# Fitting a nanobody to an S1 motif surface

The binder covers a surface of strands, loops and a short helix on an S1 motif domain-containing protein from Planctomycetota. Exposed phenylalanines and a leucine share this patch with a histidine, a tyrosine and side chains of both charges. All structures and outcomes here are computed predictions, untested by experiment.

Target sequence: MIGPGGKTIRGIQEDEGVTIDVEEDGLVTIAGADEASVKRALARVEALTASVQVGRIYQGTVTSVKDFGAFVEILPGKDGLCHISELADQYVSSVSDVCRVGDTMMVKVIAVDEHDRVKLSRRAAMREAATAGKDDGAP

Starting nanobody (VHH): EVQLQASGGGLVQAGGSLRLSCAASRSISEFMYMGWYRQAPGKQRELVASIVFGDDAYYPDSVKGRFAISRDNAENTVYLQMNSLKPEDTAVYYCNTAANRKSTFWGQGTQVTVSS

Here is the predicted structure of the unmutated complex.
């Protein structure tokens, strides 16, 4: 989703009515007429700069359904592919039987490559969430 | 726009092997997903092999151990090696790729016929 040259930053400035300045060291300065607008812009900028972490579970939104899997947005402007083999613990014959565009789902990041392409697993997230509510056997 | 050209199909006796090729008009390193599907007459299209970046391959149980997907970035080509072929593998085989959620591409199919 993030386009070349800071197109997304300009969108935030326009949408929220703020000025955003990004320094070479990564410092971001946001200025606006009121605190609410600045806070909204800050939250959007922080989401854009957040890195995807392998092993972390996110609540994502399905943005596209294909024969081979679902694309799921896990952070604003960042999506990954949840392959059909990773959509459920059970056999899935069609991705559309499990989800549709706009659905939310818990997905685990199982890989990120050198081009920041993200591989997701709903199956792994479901298994981990089921065991996370039971702390009896592990630290 | 991406053009995909699948080739290598044909008639083979049961137990035999075929290697399918899917040549892309652009660098295949641009794609996060590459896969092979097949469709037999009267049946739904089914995935038989895929690679998501990092060369992790996936196969359904029906072909696991018999089919192998690979890629050659220098030749912009994805391959499907099919071994120990069975009559039930008879189908039109298609390759596809995805660069992102909005850019997916399909090749024309190549017929594989396995005689008993």
């Amino acid at each position: 989703m993030i386009g070349p040259g800071g197109k997304t930053i300009r969108g935030i400035q326009e949408d929220e009515g703020v000025t955003i300045d990004v320094e070479e060291d990564g410092l971001v300065t946001i200025a606006g007429a009121d605190e609410a607008s600045v806070k909204r812009a800050l939250a959007r900028v922080e989401a854009l700069t957040a890195s995807v972490q392998v092993g972390r579970i996110y609540q994502g939104t399905v943005t596209s359904v294909k024969d081979f899997g679902a694309f799921v947005e896990i952070l604003p402007g960042k999506d990954g592919l949840c392959h059909i083999s990773e959509l459920a613990d059970q056999y899935v014959s069609s991705v559309s039987d499990v989800c549709r565009v706009g659905d939310t789902m818990m997905v685990k990041v199982i890989a990120v490559d050198e081009h920041d392409r993200v591989k997701l697993s709903r199956r792994a997230a479901m298994r981990e969430a089921a065991t996370a509510g039971k702390d009896d056997g592990a630290p | 726009e991406v053009q995909l050209q699948a080739s290598g199909g044909g008639l083979v006796q049961a137990g035999g092997s075929l290697r399918l090729s899917c040549a892309a008009s652009r660098s295949i390193s641009e794609f996060m997903y590459m896969g092979w599907y097949r469709q037999a007459p009267g049946k739904q299209r089914e995935l038989v092999a895929s690679i998501v970046f990092g060369d992790d391959a996936y196969y359904p149980d029906s072909v696991k151990g018999r089919f192998a997907i690979s890629r050659d970035n220098a030749e912009n080509t994805v391959y499907l090696q099919m071994n120990s072929l069975k009559p039930e593998d008879t189908a039109v085989y298609y390759c596809n790729t995805a660069a992102n959620r909005k850019s997916t591409f399909w090749g024309q199919g190549t017929q594989v016929t396995v005689s008993s």

Numbering runs sequentially along each chain and follows no antibody scheme. Edits always concern the binder, whose binding loops are CDR1, CDR2 and CDR3. Each mutant is built on the running best, initially the starting nanobody.

## Mutant 1

Problem: In CDR2, S50 hydrogen-bonds to target H83 and V52 rests against target K119. Should S50Q/V52L bind worse than the running best?

Solution: No, predicted binding is about the same, so the starting design stays. Q50 keeps the hydrogen bond, while L52 lies against target L81 and H83. This region apparently accommodates somewhat larger side chains of similar chemistry.

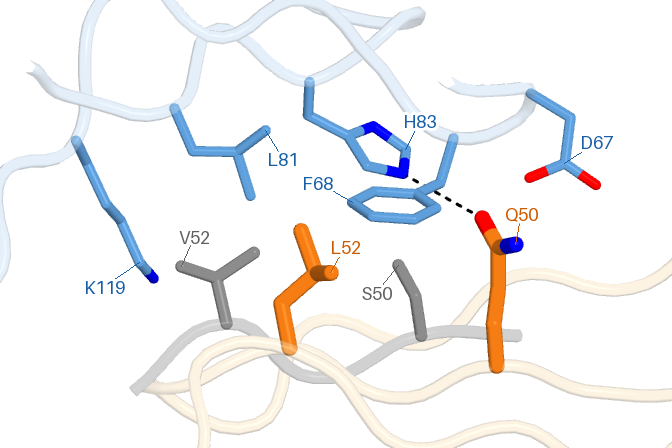
S50Q/V52L, with old side chains in gray, new ones in orange, and target residues including L81, H83 and K119 in blue. Each close-up shows one of several predicted models, with close polar atoms joined by dashes; a bond that most other predictions lack is treated as absent in the text.

## Mutant 2

Problem: In CDR1, the S29 backbone hydrogen-bonds to target R117, which E30 grazes. Binder S50 bonds to target H83, and Y58 in CDR2 meets target H83 and S85. With S29T/E30T/S50M/Y58L, which way would binding move?

Solution: Downward, by prediction, and the edits are dropped. The mutant cannot be placed reliably, so its contacts are unknown. Losing the serine hydroxyl beside target H83 is one possible cause.

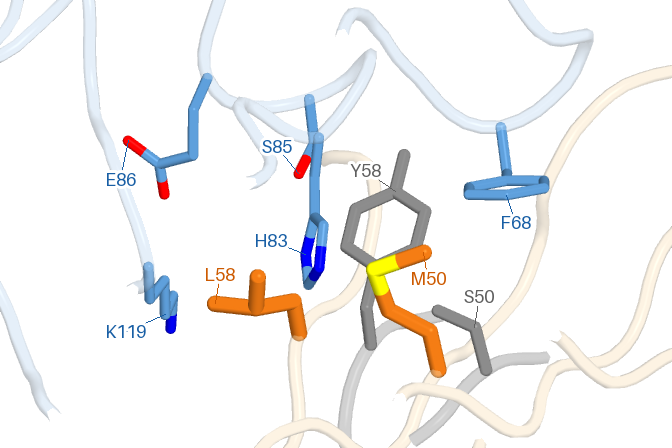
S50M/Y58L near target H83, S85 and E86.

## Mutant 3

Problem: In CDR2, D56 forms a salt bridge with target K119, and Y58 meets target H83 and S85. In CDR3, A98 touches target F68, while R101 contacts target S64, K66 and F71 and pairs with D79. Would D56G/Y58S/A98G/R101Y strengthen the grip?

Solution: No, the predicted grip weakens, and the starting design stays. No dependable structure emerges. Shrinking several contacting side chains and adding flexible glycines may loosen both loops.

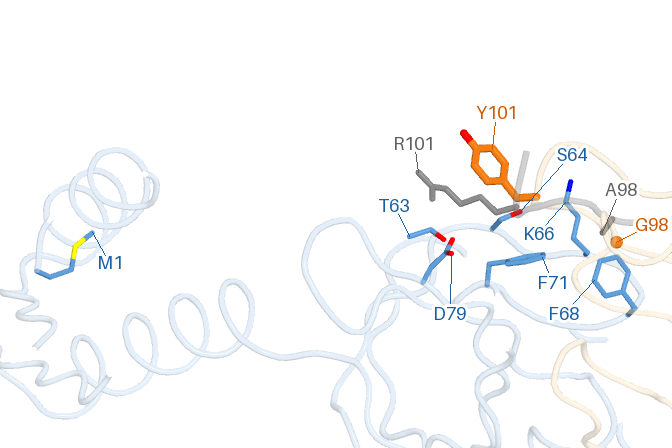
A98G/R101Y near target F68, F71 and D79.

## Mutant 4

Problem: M32 in CDR1 lies against target F71, L81 and R117. F53 in CDR2 covers target A111 to D113 and R117 to K119. In CDR3, A98 touches target F68, and S103 has no lasting contact. What does M32I/F53I/A98V/S103N do to the complex?

Solution: It greatly weakens predicted binding and is discarded. The new arrangement is uncertain. Valine might crowd target F68, but no edit is isolated.

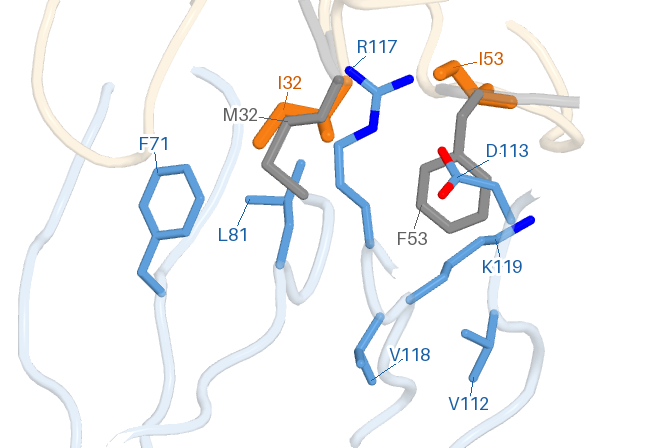
M32I/F53I near target F71, L81, R117 and K119.

## Mutant 5

Problem: Binder D56 pairs with target K119, and binder R101 pairs with target D79 while lying against F71. Where does D56Y/R101G land relative to the running best?

Solution: Below it in predicted binding, so it is set aside. Without a trustworthy structure, we can only suspect that target K119 loses a compact polar partner, or that glycine leaves target F71 uncovered.

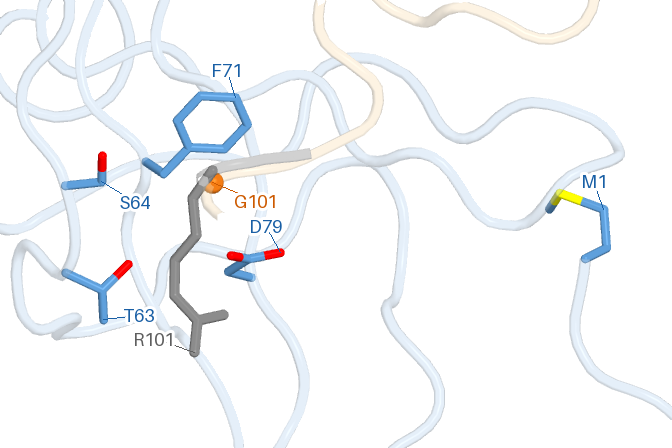
R101G near target S64, F71 and D79.

## Mutant 6

Problem: Y33 in CDR1 presses against target F68 and H83. Does Y33N make this a weaker binder?

Solution: No, it is predicted to bind far more strongly and becomes the running best. N33 still touches target F68 and now hydrogen-bonds to H83. Binder Y58 leaves that histidine, settles against target Y91, and hydrogen-bonds to Y91 and the V92 backbone. The small amide probably relieves crowding and lets CDR2 seat better.

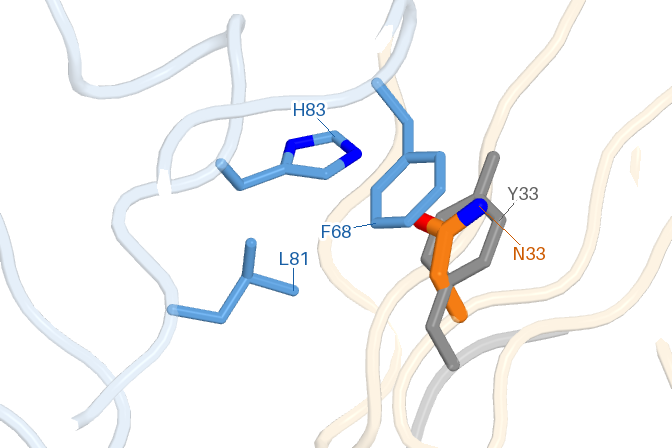
Y33N near target F68, L81 and H83.

## Mutant 7

Problem: F31 in CDR1 makes a backbone hydrogen bond to target R117. Should we expect F31A to bind worse than the running best?

Solution: Yes, far worse in the prediction, so F31 stays. A31 only grazes target R117, and a new salt bridge from binder R45 to target D67 does not compensate. Alanine has the same backbone atoms, so the ring probably serves to hold the loop in position.

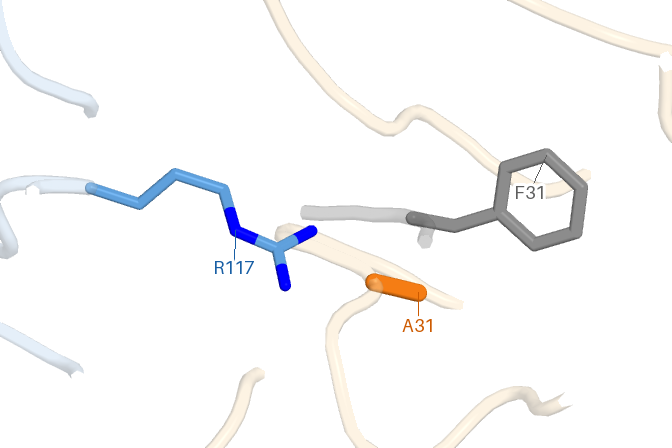
F31A beside target R117.

## Mutant 8

Problem: Binder M32 lies against target F71, L81 and R117, while A99 in CDR3 has no persistent contact. If the running best acquires M32I/A99R, which way does binding move?

Solution: Upward, by prediction, and both edits carry forward. I32 keeps the same partners, R99 finds no steady one, and binder F53 picks up target A111. The more rigid isoleucine may fit this hydrophobic patch better, but the contacts do not reveal which edit helps.

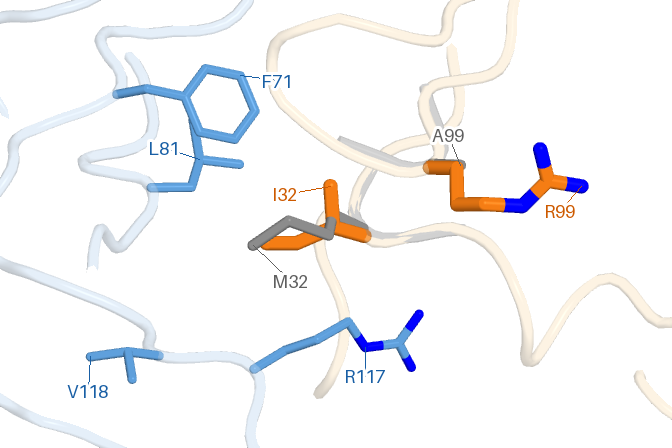
M32I/A99R with target F71, L81 and R117.

## Mutant 9

Problem: Binder I32 covers target F71, L81 and R117. In CDR2, I51 grazes target H83, F53 meets target A111, D113 and R117 to K119, and D56 pairs with target K119 close to E86. Would I32D/I51M/F53W/D56G tighten the grip?

Solution: No, the modelled grip is far weaker, and the edits are dropped. D32 pairs with target R117 but abandons F71 and L81. Binder G56 loses contact, M51 and W53 behave much like their predecessors, and N33 loses its bond to target H83. Putting a charge against a hydrophobic patch is a plausible cost.

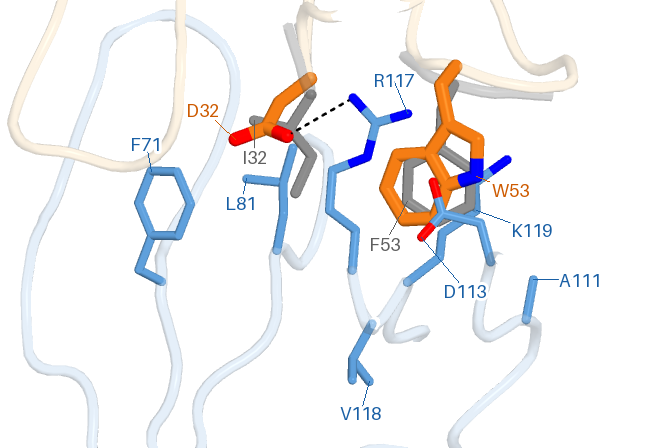
I32D/F53W near target F71, L81, R117 and K119.

## Mutant 10

Problem: Binder F53 spreads over target A111, D113 and R117 to K119. Binder D56 attracts target K119 but sits near the like charge of E86. Binder T104, in CDR3, skims target K66, and binder A57 skims target H83 and S85. What does F53I/D56N/A57T/T104E do to the strength of the complex?

Solution: It strengthens predicted binding and becomes the running best. N56 hydrogen-bonds to target E86 and K119, and binder E104 forms a salt bridge with target K66. Binder T57 remains peripheral, and I53 keeps only target R117 and K119. Relieved repulsion and the new charge pair may outweigh the lost contacts, although neither is tested alone.

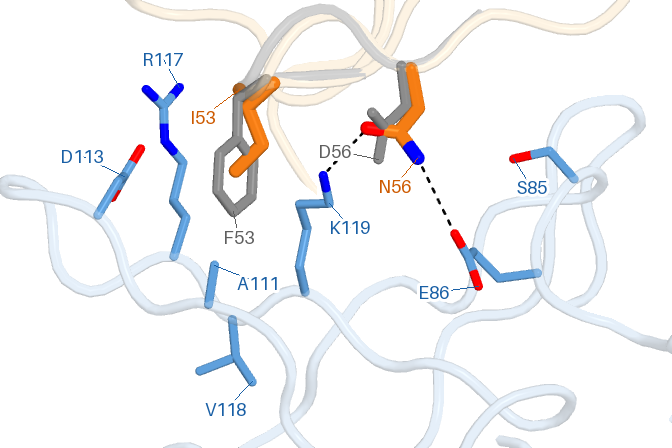
F53I/D56N near target E86, R117 and K119.

## Mutant 11

Problem: Binder N33 now simply rests on target F68, and binder N56 bonds to target E86 and K119. Where does N33D/N56P land against the running best?

Solution: Far below it in predicted binding, so both asparagines stay. D33 still touches target F68, but binder P56 holds neither partner, and I53 no longer packs against target K119. Proline lacks the side-chain amide and may distort CDR2, while partly burying aspartate could add a penalty.

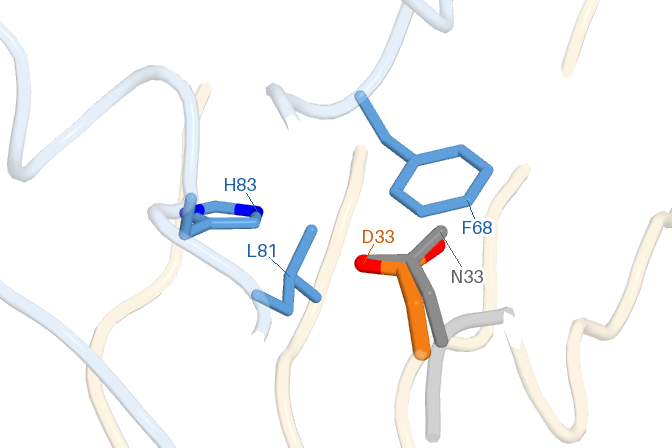
N33D near target F68, L81 and H83.

## Mutant 12

Problem: In the binder, the E30 backbone bonds to target R117, N33 touches target F68, and S50 bonds to target H83. Binder R101 meets target S64, K66, F71 and D79. Does E30M/N33H/S50G/R101H weaken binding?

Solution: Yes, predicted binding falls sharply, and the mutant is discarded. M30 and H33 keep the old contacts, and H101 touches target F71 and hydrogen-bonds to D79. Binder G50 loses target H83, and binder Y58 slips from target Y91 back toward H83. This resembles the arrangement with binder Y33, suggesting that a ring there may hinder seating.

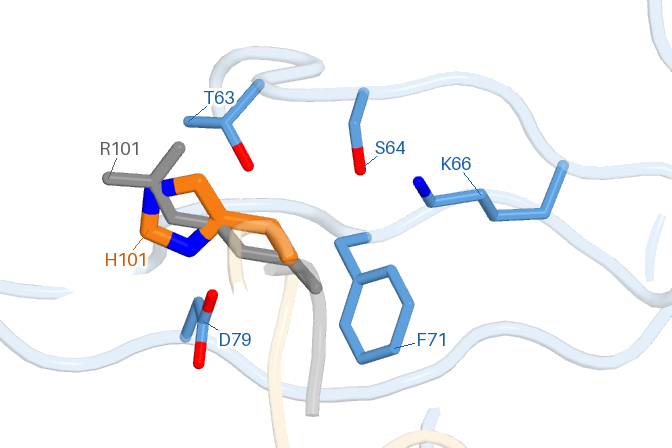
R101H near target K66, F71 and D79.

## Mutant 13

Problem: Binder R101 lies against target S64 and F71, forms a salt bridge with D79, and bonds through its backbone to K66. Should R101N bind worse than the running best?

Solution: No, predicted binding is about the same, and R101 stays. N101 loses the salt bridge but retains target F71 and the backbone bond to K66. The charge pair therefore seems dispensable.

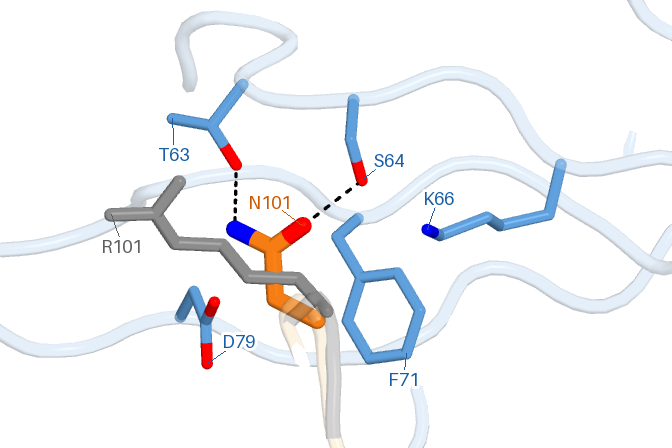
R101N near target K66, F71 and D79.

## Mutant 14

Problem: Binder Y58 nestles against target I84 and Y91, hydrogen-bonding to Y91 and the V92 backbone. Which way would Y58W move binding?

Solution: Probably nowhere: the prediction is flat, and Y58 stays. W58 loses the hydrogen bond to target Y91, keeps the other contacts, and adds target S85 and S93. Another aromatic hydrogen-bond donor apparently does the same job.

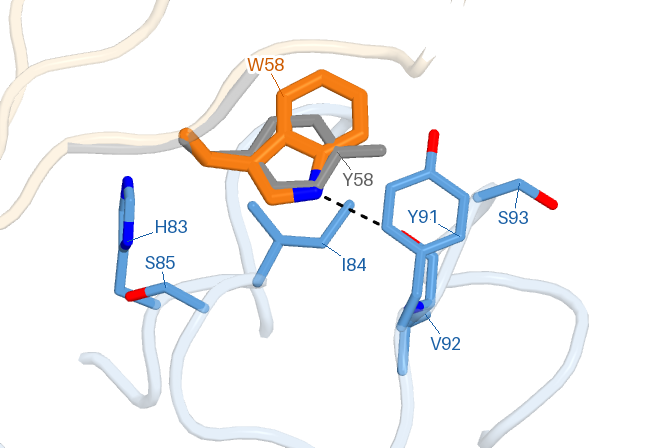
Y58W near target I84, Y91, V92 and S93.

## Mutant 15

Problem: In CDR2, S50 bonds to target H83, T57 skims target H83 and S85, and Y59 grazes target Y91. Binder R101 meets target S64, K66, F71 and D79. Would S50A/T57R/Y59I/R101N strengthen the grip?

Solution: No, the predicted grip is much weaker, and the edits are dropped. A50 loses the hydrogen bond, R57 and I59 remain marginal, and N101 contacts target T63, K66 and F71. Since R101N alone is tolerated, suspicion falls on the CDR2 edits, perhaps the missing serine hydroxyl.

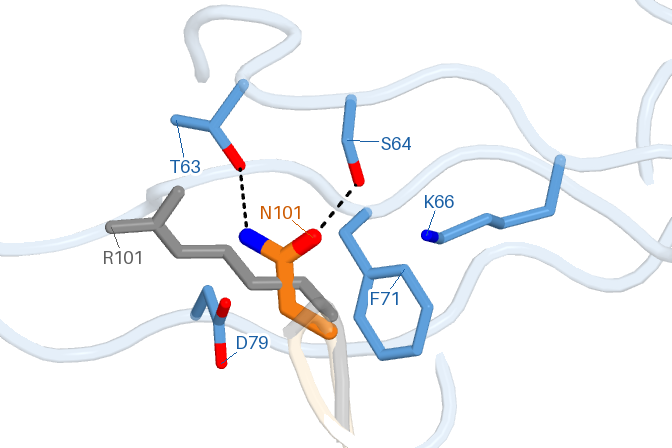
R101N near target T63, K66 and F71.

## Mutant 16

Problem: Binder Y58 engages target I84, Y91 and the V92 backbone. What does Y58I do to the strength of the complex?

Solution: It weakens predicted binding greatly, so Y58 stays. I58 touches target H83 and S85 instead, and the binder's framework residue D61 also loses target Y91. Isoleucine probably lacks the reach, and its side chain cannot hydrogen-bond.

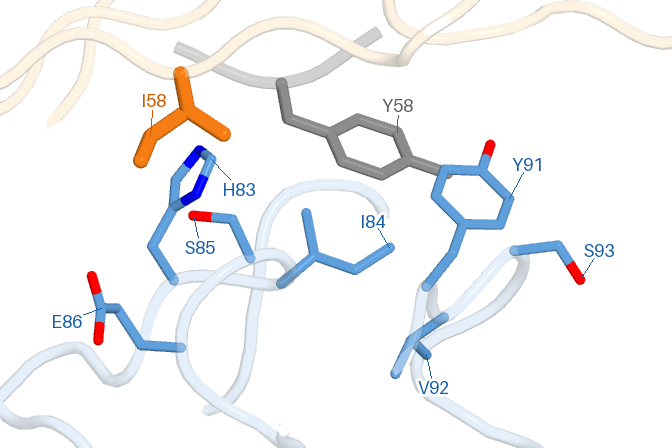
Y58I near target H83, S85, Y91 and V92.

## Mutant 17

Problem: M34 in CDR1 makes no lasting contact with the target. Where does M34L land relative to the running best?

Solution: On par in predicted binding, so M34 stays. L34 also finds no steady partner, although binder L47 now touches target F68. A conservative swap off the contact surface seems to matter little.

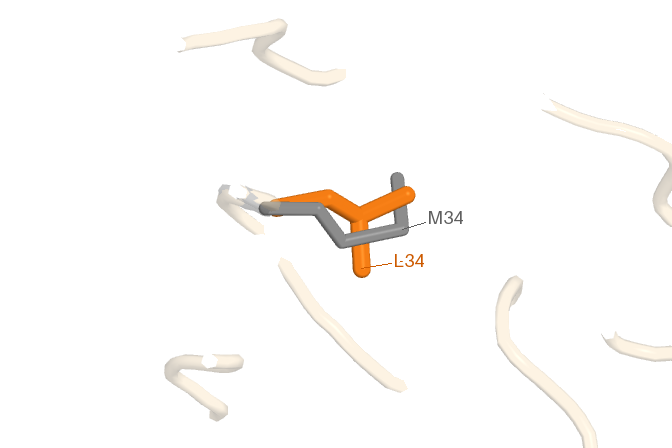
M34L, with no target residue close enough to draw.

## What this target wants

The best design is mutant 10, which carries M32I/Y33N/F53I/D56N/A57T/A99R/T104E and is predicted to bind far better than the start.

Final sequence: EVQLQASGGGLVQAGGSLRLSCAASRSISEFINMGWYRQAPGKQRELVASIVIGDNTYYPDSVKGRFAISRDNAENTVYLQMNSLKPEDTAVYYCNTARNRKSEFWGQGTQVTVSS

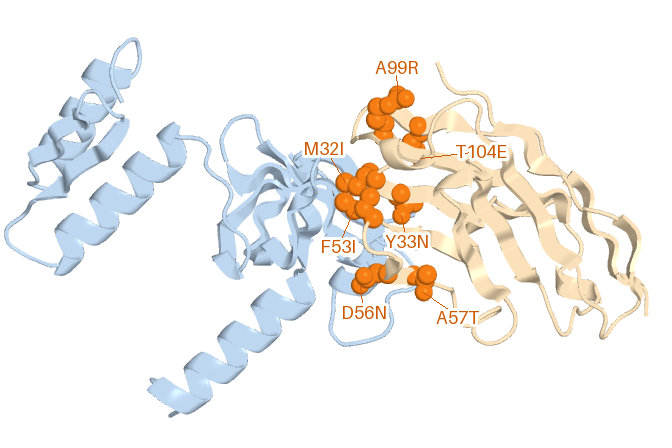
The final complex, with the target in pale blue, the binder in pale orange, and side chains that differ from the start as orange spheres.

Single edits give the firmest lessons. The predictions favor compact asparagine over tyrosine at binder position 33, beside target F68. At position 58 they favor an aromatic donor, tyrosine or tryptophan, that reaches target Y91 and the V92 backbone. They also favor keeping binder F31, probably for loop support. Position 101 accepts arginine or asparagine, both of which touch target F71 and preserve the backbone bond to K66.

Combined edits give more tentative guidance. The favored designs place a hydrophobic residue at binder position 32 against target F71 and L81, and a hydrogen-bonding one at 50 for target H83. They have a nonpolar residue at 53 along target R117 and K119, a neutral amide at 56 between target E86 and K119, alanine at 98 against target F68, and an acid at 104 facing target K66.

The predictions argue against shrinking the rings at binder positions 31 and 58. Less certainly, they disfavor aspartate at 32 or 33, and side chains that give up the polar contacts at 50 or 56.